Designing a nanobody against the RNA-binding S4 domain-containing protein of Geosporobacter ferrireducens

Target sequence: MEKVILEWQLIENPEHQKIERYCHNCGKKVAFEDSLKRRKNANGKNIYEYAIYKCENGHTWNHKLAVYKSTAEIEEAAPVQTWQGSKLEILKIGAYRELDVEEIEIVIKQVRGKWRIDKLLGQQVHDLSRSQIEKYIKKGAVLLDGEKVKPSTLLKEQQRISLLLNIFI

Starting nanobody, numbered sequentially like the target: DVQLVESGGGVVQPGGSLRLSCVASGYTLNPFYLGWYRQAPGKEREKVAHIWRLSNIKYADSAKGRFTISRDESKNTVYLQMNSLRPEDTAAYYCRALDGSTFEFYWGQGTLVTVSS

Computed backbone of the complex, before any changes:
Amino acid sequence: MEKVILEWQLIENPEHQKIERYCHNCGKKVAFEDSLKRRKNANGKNIYEYAIYKCENGHTWNHKLAVYKSTAEIEEAAPVQTWQGSKLEILKIGAYRELDVEEIEIVIKQVRGKWRIDKLLGQQVHDLSRSQIEKYIKKGAVLLDGEKVKPSTLLKEQQRISLLLNIFI
Amino acid sequence: DVQLVESGGGVVQPGGSLRLSCVASGYTLNPFYLGWYRQAPGKEREKVAHIWRLSNIKYADSAKGRFTISRDESKNTVYLQMNSLRPEDTAAYYCRALDGSTFEFYWGQGTLVTVSS
């Protein structure tokens, strides 16, 4: 039986992280949000790093972050704390289940702005749909300080989100 | 592409020690999870030890008290110190990572450990 603890800082409002850009599939300027997915591709002698952004209709934009000449440059560019996770980890419930994790506990360290639990989990949980997230919140698979909550509940500092993975079936 | 490269395997007598290393090479690796697994000939691959980013360490029962997992954040390296080795520890040892940026699993190619008199 294993419980994994994450620590999150909800400092940037997701709405403030949007980049307005023309979407050729929507045919107009729309807001793109960072999906928090990253991709590295080799092309000729260069290695390109991209952030994957998505519009509200699910169309993608690959935002270039960096160009490297070698893997040594990538390693030198890495911060001293390269094993340190991001402030908001991507979650895939299936990956945690594969590792026999029964519970994920997320400690909310800081909050700036308004953060709904359903929107936050919908953003960070990449292997479930938004409607599945709401369903699991209503089923009590997601607890806030040990209590069942509404999907629209706003998060506050020092709260603990518990994901009970045995109920996420 | 991200590669995990194990090293430090070899042939050792019972009661001996080996230190395995797993170095992440390639682009950007920001692992939440690092684990050591082993597979003896004809057997299923099994977990030996793992470490989560927040220092949540766990050992298989067969490894407790003899093996120690650790990591060096400055070198993107995870280690498995294996002491008091026994013939039943003979296996190919594999490093496994869960990348925090992509949330994808990676396996190393393996390093062979043989414990024989």

Nothing here was measured: all structures and effects on binding are a model's predictions.

1. T28G/L34M edits two binder CDR1 residues, neither in steady contact with the target. Binding is expected to stay level with the starting design, which remains the current lead. The new residues make no lasting contact either, which probably explains the tolerance.

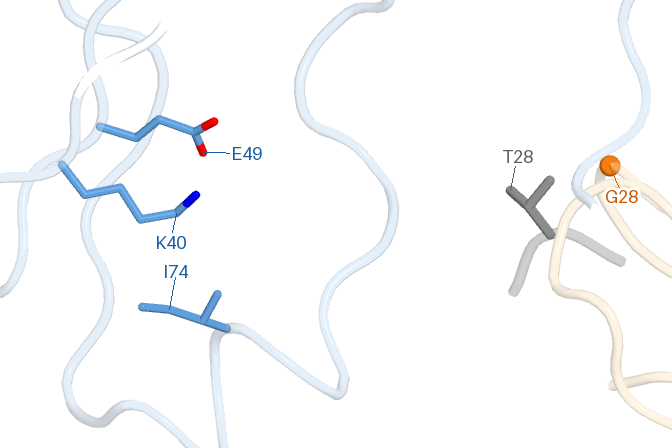
T28G near target K40, E49 and I74, with the old side chain gray, the new one orange and target residues blue. Here and below, any dashes link polar atoms that lie close in one sampled model; the text goes by what most predictions agree on, which may be fewer bonds.

2. H50I/F103R replaces a CDR2 histidine that hydrogen-bonds to target E2 and a CDR3 phenylalanine lying against target I90, L91, K92, A95 and Y96. The modelled interface is plausibly much less stable. No reliable pose emerges. Isoleucine cannot make the hydrogen bond, and arginine brings positive charge toward target K92, so either edit could be responsible.

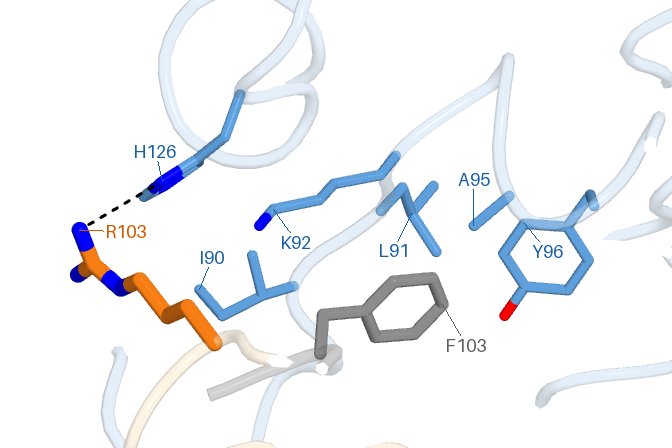
F103R with target I90, L91, K92, A95 and Y96.

3. F32V/L34M shrinks a CDR1 ring resting on target E89 and again changes the noncontacting L34. The predicted outcome against the current lead is a wash. The pose shifts, V32 only grazes E89, and M34 makes no steady contact, suggesting that the ring is dispensable.

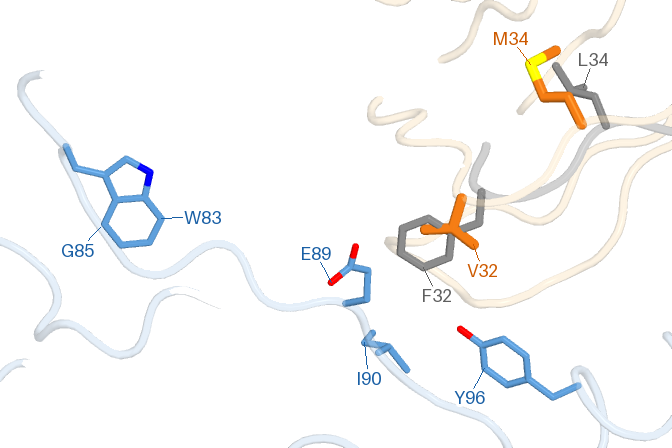
F32V/L34M near target W83, E89, I90 and Y96.

4. F105Y adds a hydroxyl to the CDR3 ring that sits against target A95 and L99. Binding is expected to decrease. The model cannot place this variant confidently, but a polar group may be costly on such a nonpolar patch of helix.

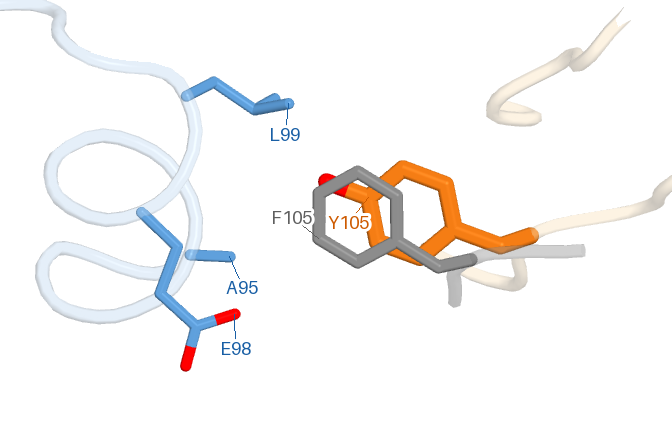
F105Y with target A95, E98 and L99.

5. E104Q/F105K alters the binder's salt bridge to target K92 and its contact with target A95 and L99. The interface is predicted to be less stable, and the pose is uncertain. Glutamine gives up the charge pairing, while lysine puts charge on a hydrophobic surface; their effects cannot be separated.

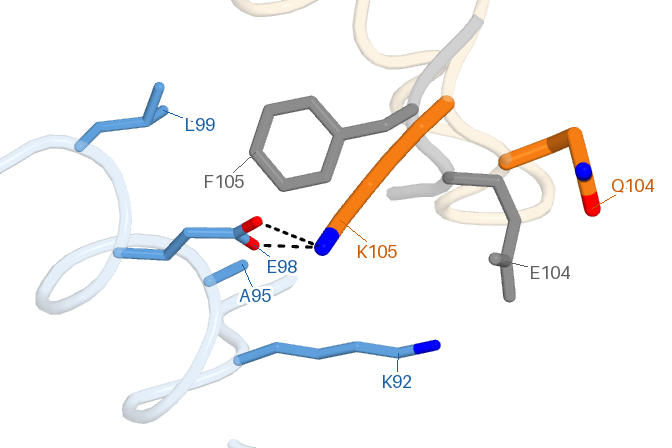
E104Q/F105K with target K92, A95, E98 and L99.

6. T28M/N56D changes the noncontacting T28 and a CDR2 asparagine hydrogen-bonded to the backbone of target K3. The computed result is a loss, with no dependable pose. Aspartate lacks asparagine's hydrogen-bond donor and may be repelled by target E2, though T28M could also contribute.

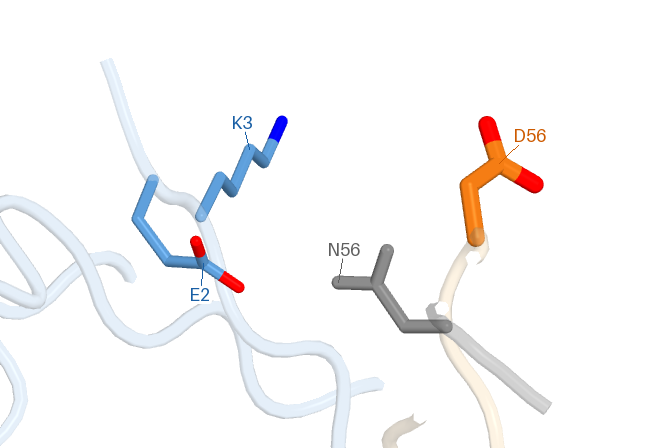
N56D with target E2 and K3.

7. Y33T/F103L shrinks two binder aromatics: Y33, which touches target L99, and F103, which covers target I90 through K92, A95 and Y96. Binding is expected to fall sharply. The placement is again unreliable. Threonine may be too short to reach L99, but the leucine could equally be at fault.

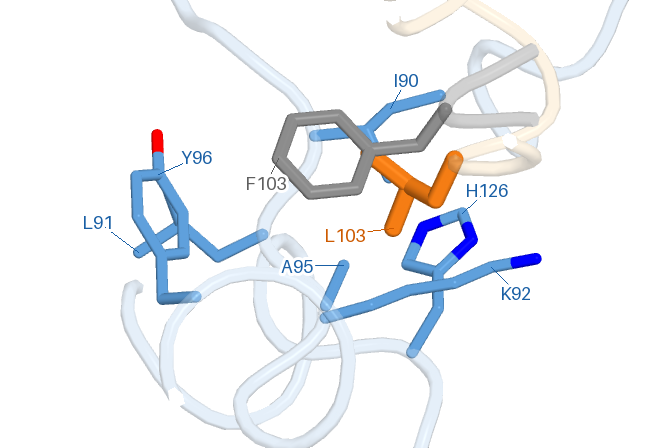
F103L, laid onto the earlier design's pose, with target I90, L91, K92, A95 and Y96.

8. L54V/F103G shortens a CDR2 leucine touching target I5 and L6 and removes the F103 side chain from its broad patch. The modelled interface is far more stable, and this candidate becomes the current lead. V54 has no steady contact and G103 merely brushes target I90, K92 and A95, but the pose shifts and binder L98 now meets target Y96. Glycine may let CDR3 settle in a way that bulkier residues prevent, although neither edit is tested alone.

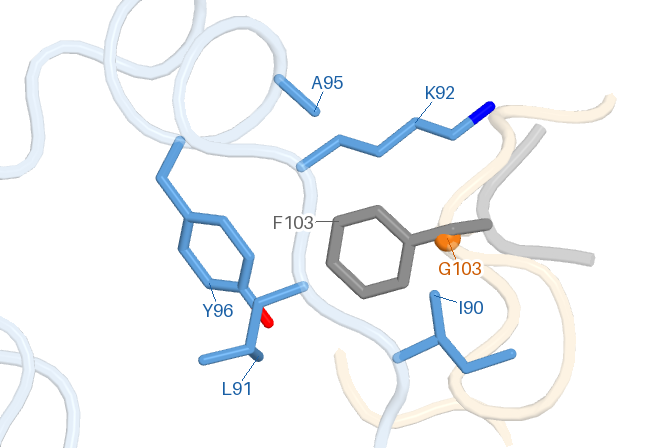
F103G with target I90, L91, K92, A95 and Y96.

9. R96K swaps the CDR3 residue that forms a salt bridge with target E98. The predicted outcome is a wash, so arginine stays. Lysine keeps the bridge, suggesting that positive charge is what matters here. Binder N56 loses its hydrogen bond to target K3 at no evident cost.

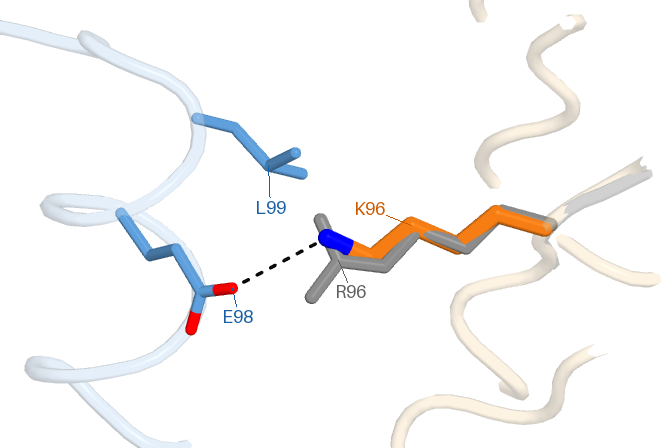
R96K with target E98 and L99, the old binder laid onto the new pose.

10. S55K changes a CDR2 serine with no steady target contact. Binding is expected to match the current lead, which is retained. The lysine finds no partner either, so its charge probably has little to act on.

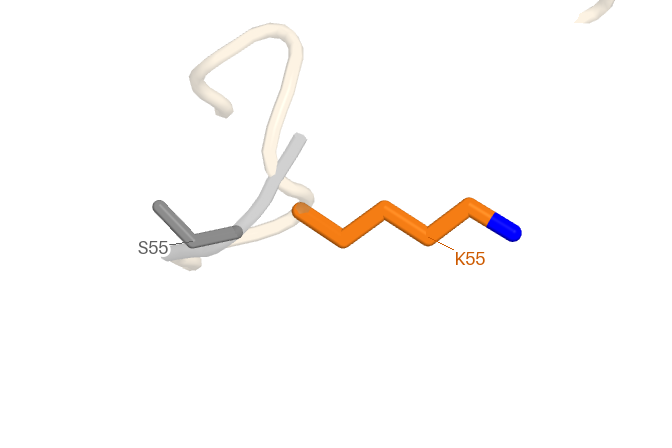
S55K, the old binder laid onto the new pose, with no target residue close enough to draw.

11. E104D/F105L shortens the acid paired with target K92 and replaces the ring against target A95 and L99. The interface is predicted to be more stable, making this the current lead. D104 keeps the salt bridge, and L105 touches target A95, E98 and L99. Binder R96 gains packing against E98 and L99, and binder L98 reaches L99, although the N56 hydrogen bond disappears. Unlike candidate 5, this pair preserves both charge and hydrophobicity, and its smaller side chains may let CDR3 sit closer to the helix.

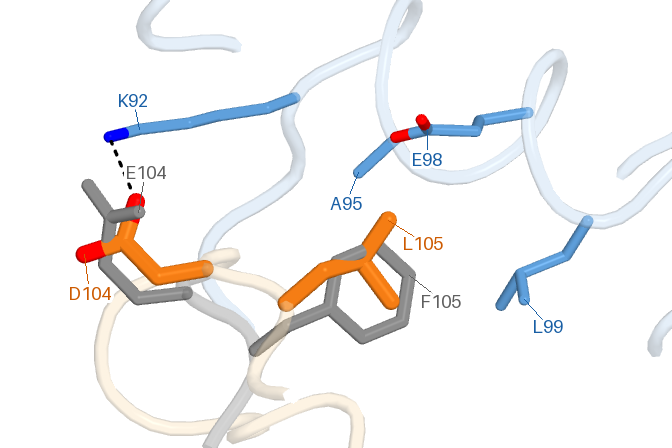
E104D/F105L with target K92, A95, E98 and L99.

12. N30S edits a CDR1 residue that makes no lasting contact. The computed comparison is a draw, and the edit is not kept. Serine is similarly unengaged, and a lost contact between binder K58 and target E2 appears to matter little.

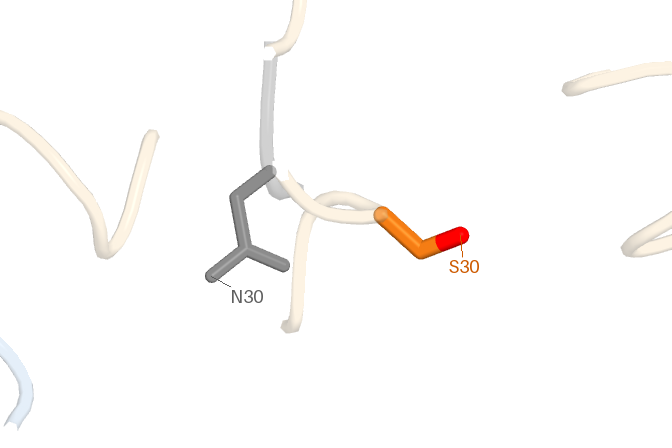
N30S, with no target residue close enough to draw.

13. F32V returns alone, with the current lead's F32 now lying against target V4 and L6. Binding is expected to increase, and this candidate becomes the current lead. V32 rests against target E89, binder V54 reaches target I5, and binder N56 regains its bond to the K3 backbone. Removing the ring may let CDR2 approach that strand. The same edit made no predicted difference alongside L34M in candidate 3, so its value seems to depend on the surrounding design.

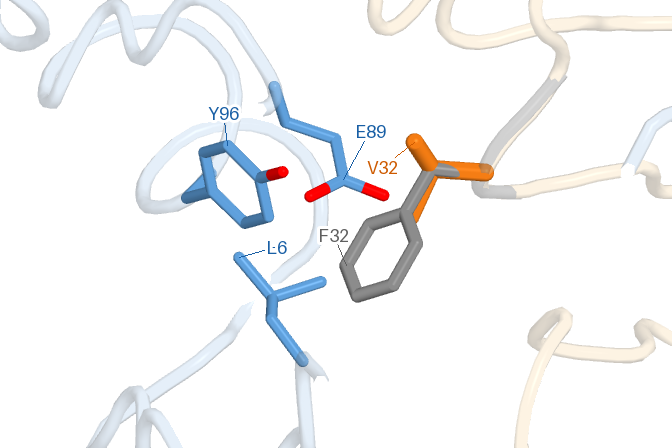
F32V with target L6, E89 and Y96, the old binder laid onto the new pose.

14. G103F/L105F restores both CDR3 rings, where glycine skims target I90, K92 and A95 and leucine touches target A95, E98 and L99. The modelled interface is far less stable, and the current lead stands. F103 recovers its broad patch, F105 keeps the leucine's partners, binder L98 meets target A95, and the backbone of binder T102 hydrogen-bonds to target K92. However, the pose shifts, separating binder V32, V54 and R96 from target E89, I5 and L99, respectively. The rings together may buy local contact at the expense of the overall fit.

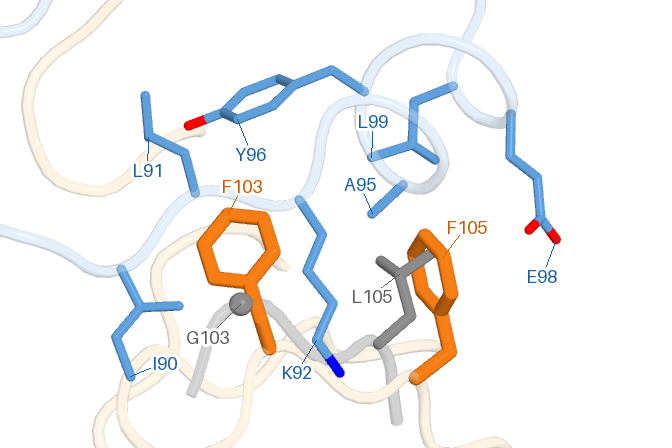
G103F/L105F with target I90, L91, K92, A95, Y96, E98 and L99.

15. L34I/S101W changes the noncontacting L34 and a CDR3 serine that grazes target I90. The predicted outcome is a wash, and neither edit is kept. I34 makes no steady contact, while W101 leans on target K87. That gain may be offset by binder V32 leaving target E89 and binder R96 leaving target L99.

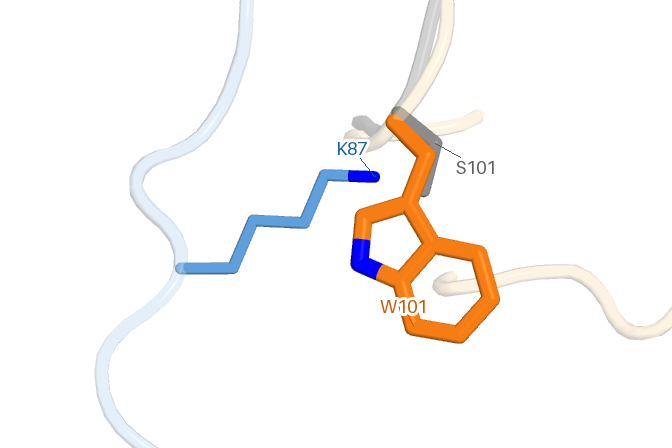
S101W with target K87.

16. N30S/L34M replaces N30, now lightly touching target E89, and the unengaged L34. Binding is expected to stay level, leaving the current lead in place. Neither new residue holds a contact. Binder L29 picks up target E89 as binder R96 loses target L99, possibly an even trade.

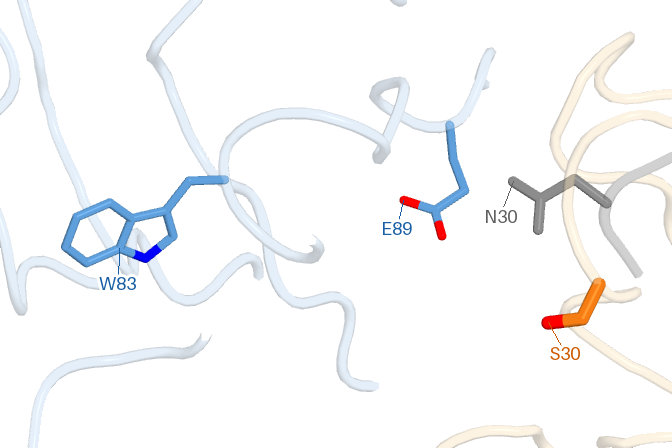
N30S near target W83 and E89.

17. Y27L/T28N changes a CDR1 tyrosine that just reaches target K40 and its noncontacting neighbor. The modelled interface is about as stable as before, so the edits are dropped. Neither replacement engages the target, suggesting that this stretch is peripheral. The binder's N56 hydrogen bond again vanishes without apparent penalty.

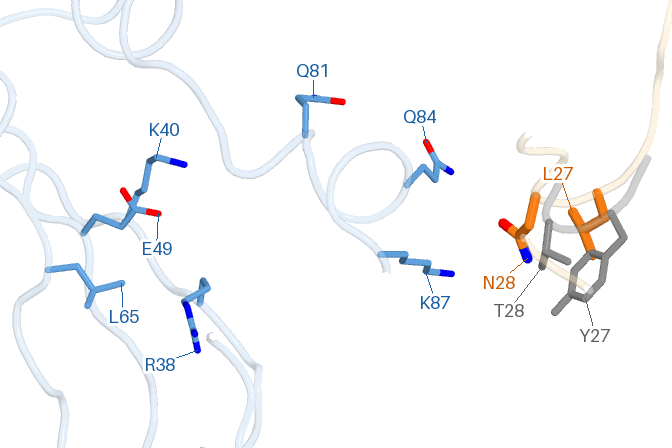
Y27L/T28N near target R38, K40, E49 and K87.

The best design is candidate 13, carrying F32V/L54V/F103G/E104D/F105L. It has a confidently modelled interface and is predicted to bind far better than the start.

Final sequence: DVQLVESGGGVVQPGGSLRLSCVASGYTLNPVYLGWYRQAPGKEREKVAHIWRVSNIKYADSAKGRFTISRDESKNTVYLQMNSLRPEDTAAYYCRALDGSTGDLYWGQGTLVTVSS

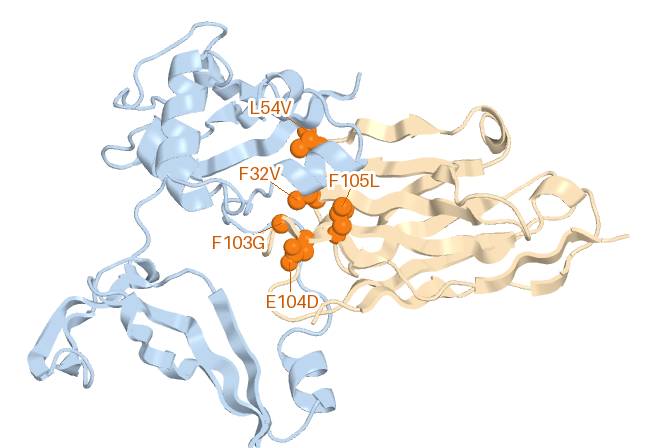
The final complex, with the target pale blue, the binder pale orange and side chains that differ from the start as orange spheres.

The predictions favor a binder that covers the target's A95, Y96 and L99 with nonpolar surface, supplied by binder Y33, W52, L98 and L105. Charge pairs flank this patch: a base at binder 96 for target E98, an acid at binder 104 for target K92, and binder R53 for target E89. At the target's N-terminal strand, binder H50 and W52 hydrogen-bond to E2, W52 also covers V4, and V54 meets I5. Binder N56 bonds to the target's K3 backbone, though this bond comes and goes, and binder G100 pairs backbone to backbone with target I90. Several of these residues are never edited alone, or at all, so their importance is inferred from contacts.

The predictions also favor compact residues at the binder's edited sites: valine at 32 and, as parts of paired edits, valine at 54, glycine at 103, aspartate at 104 and leucine at 105. They argue against polar groups at 105 and against restoring both CDR3 rings, and suggest caution in replacing Y33, H50 or N56. Edits at binder 27, 28, 30, 34, 55 and 101 bring no predicted gain.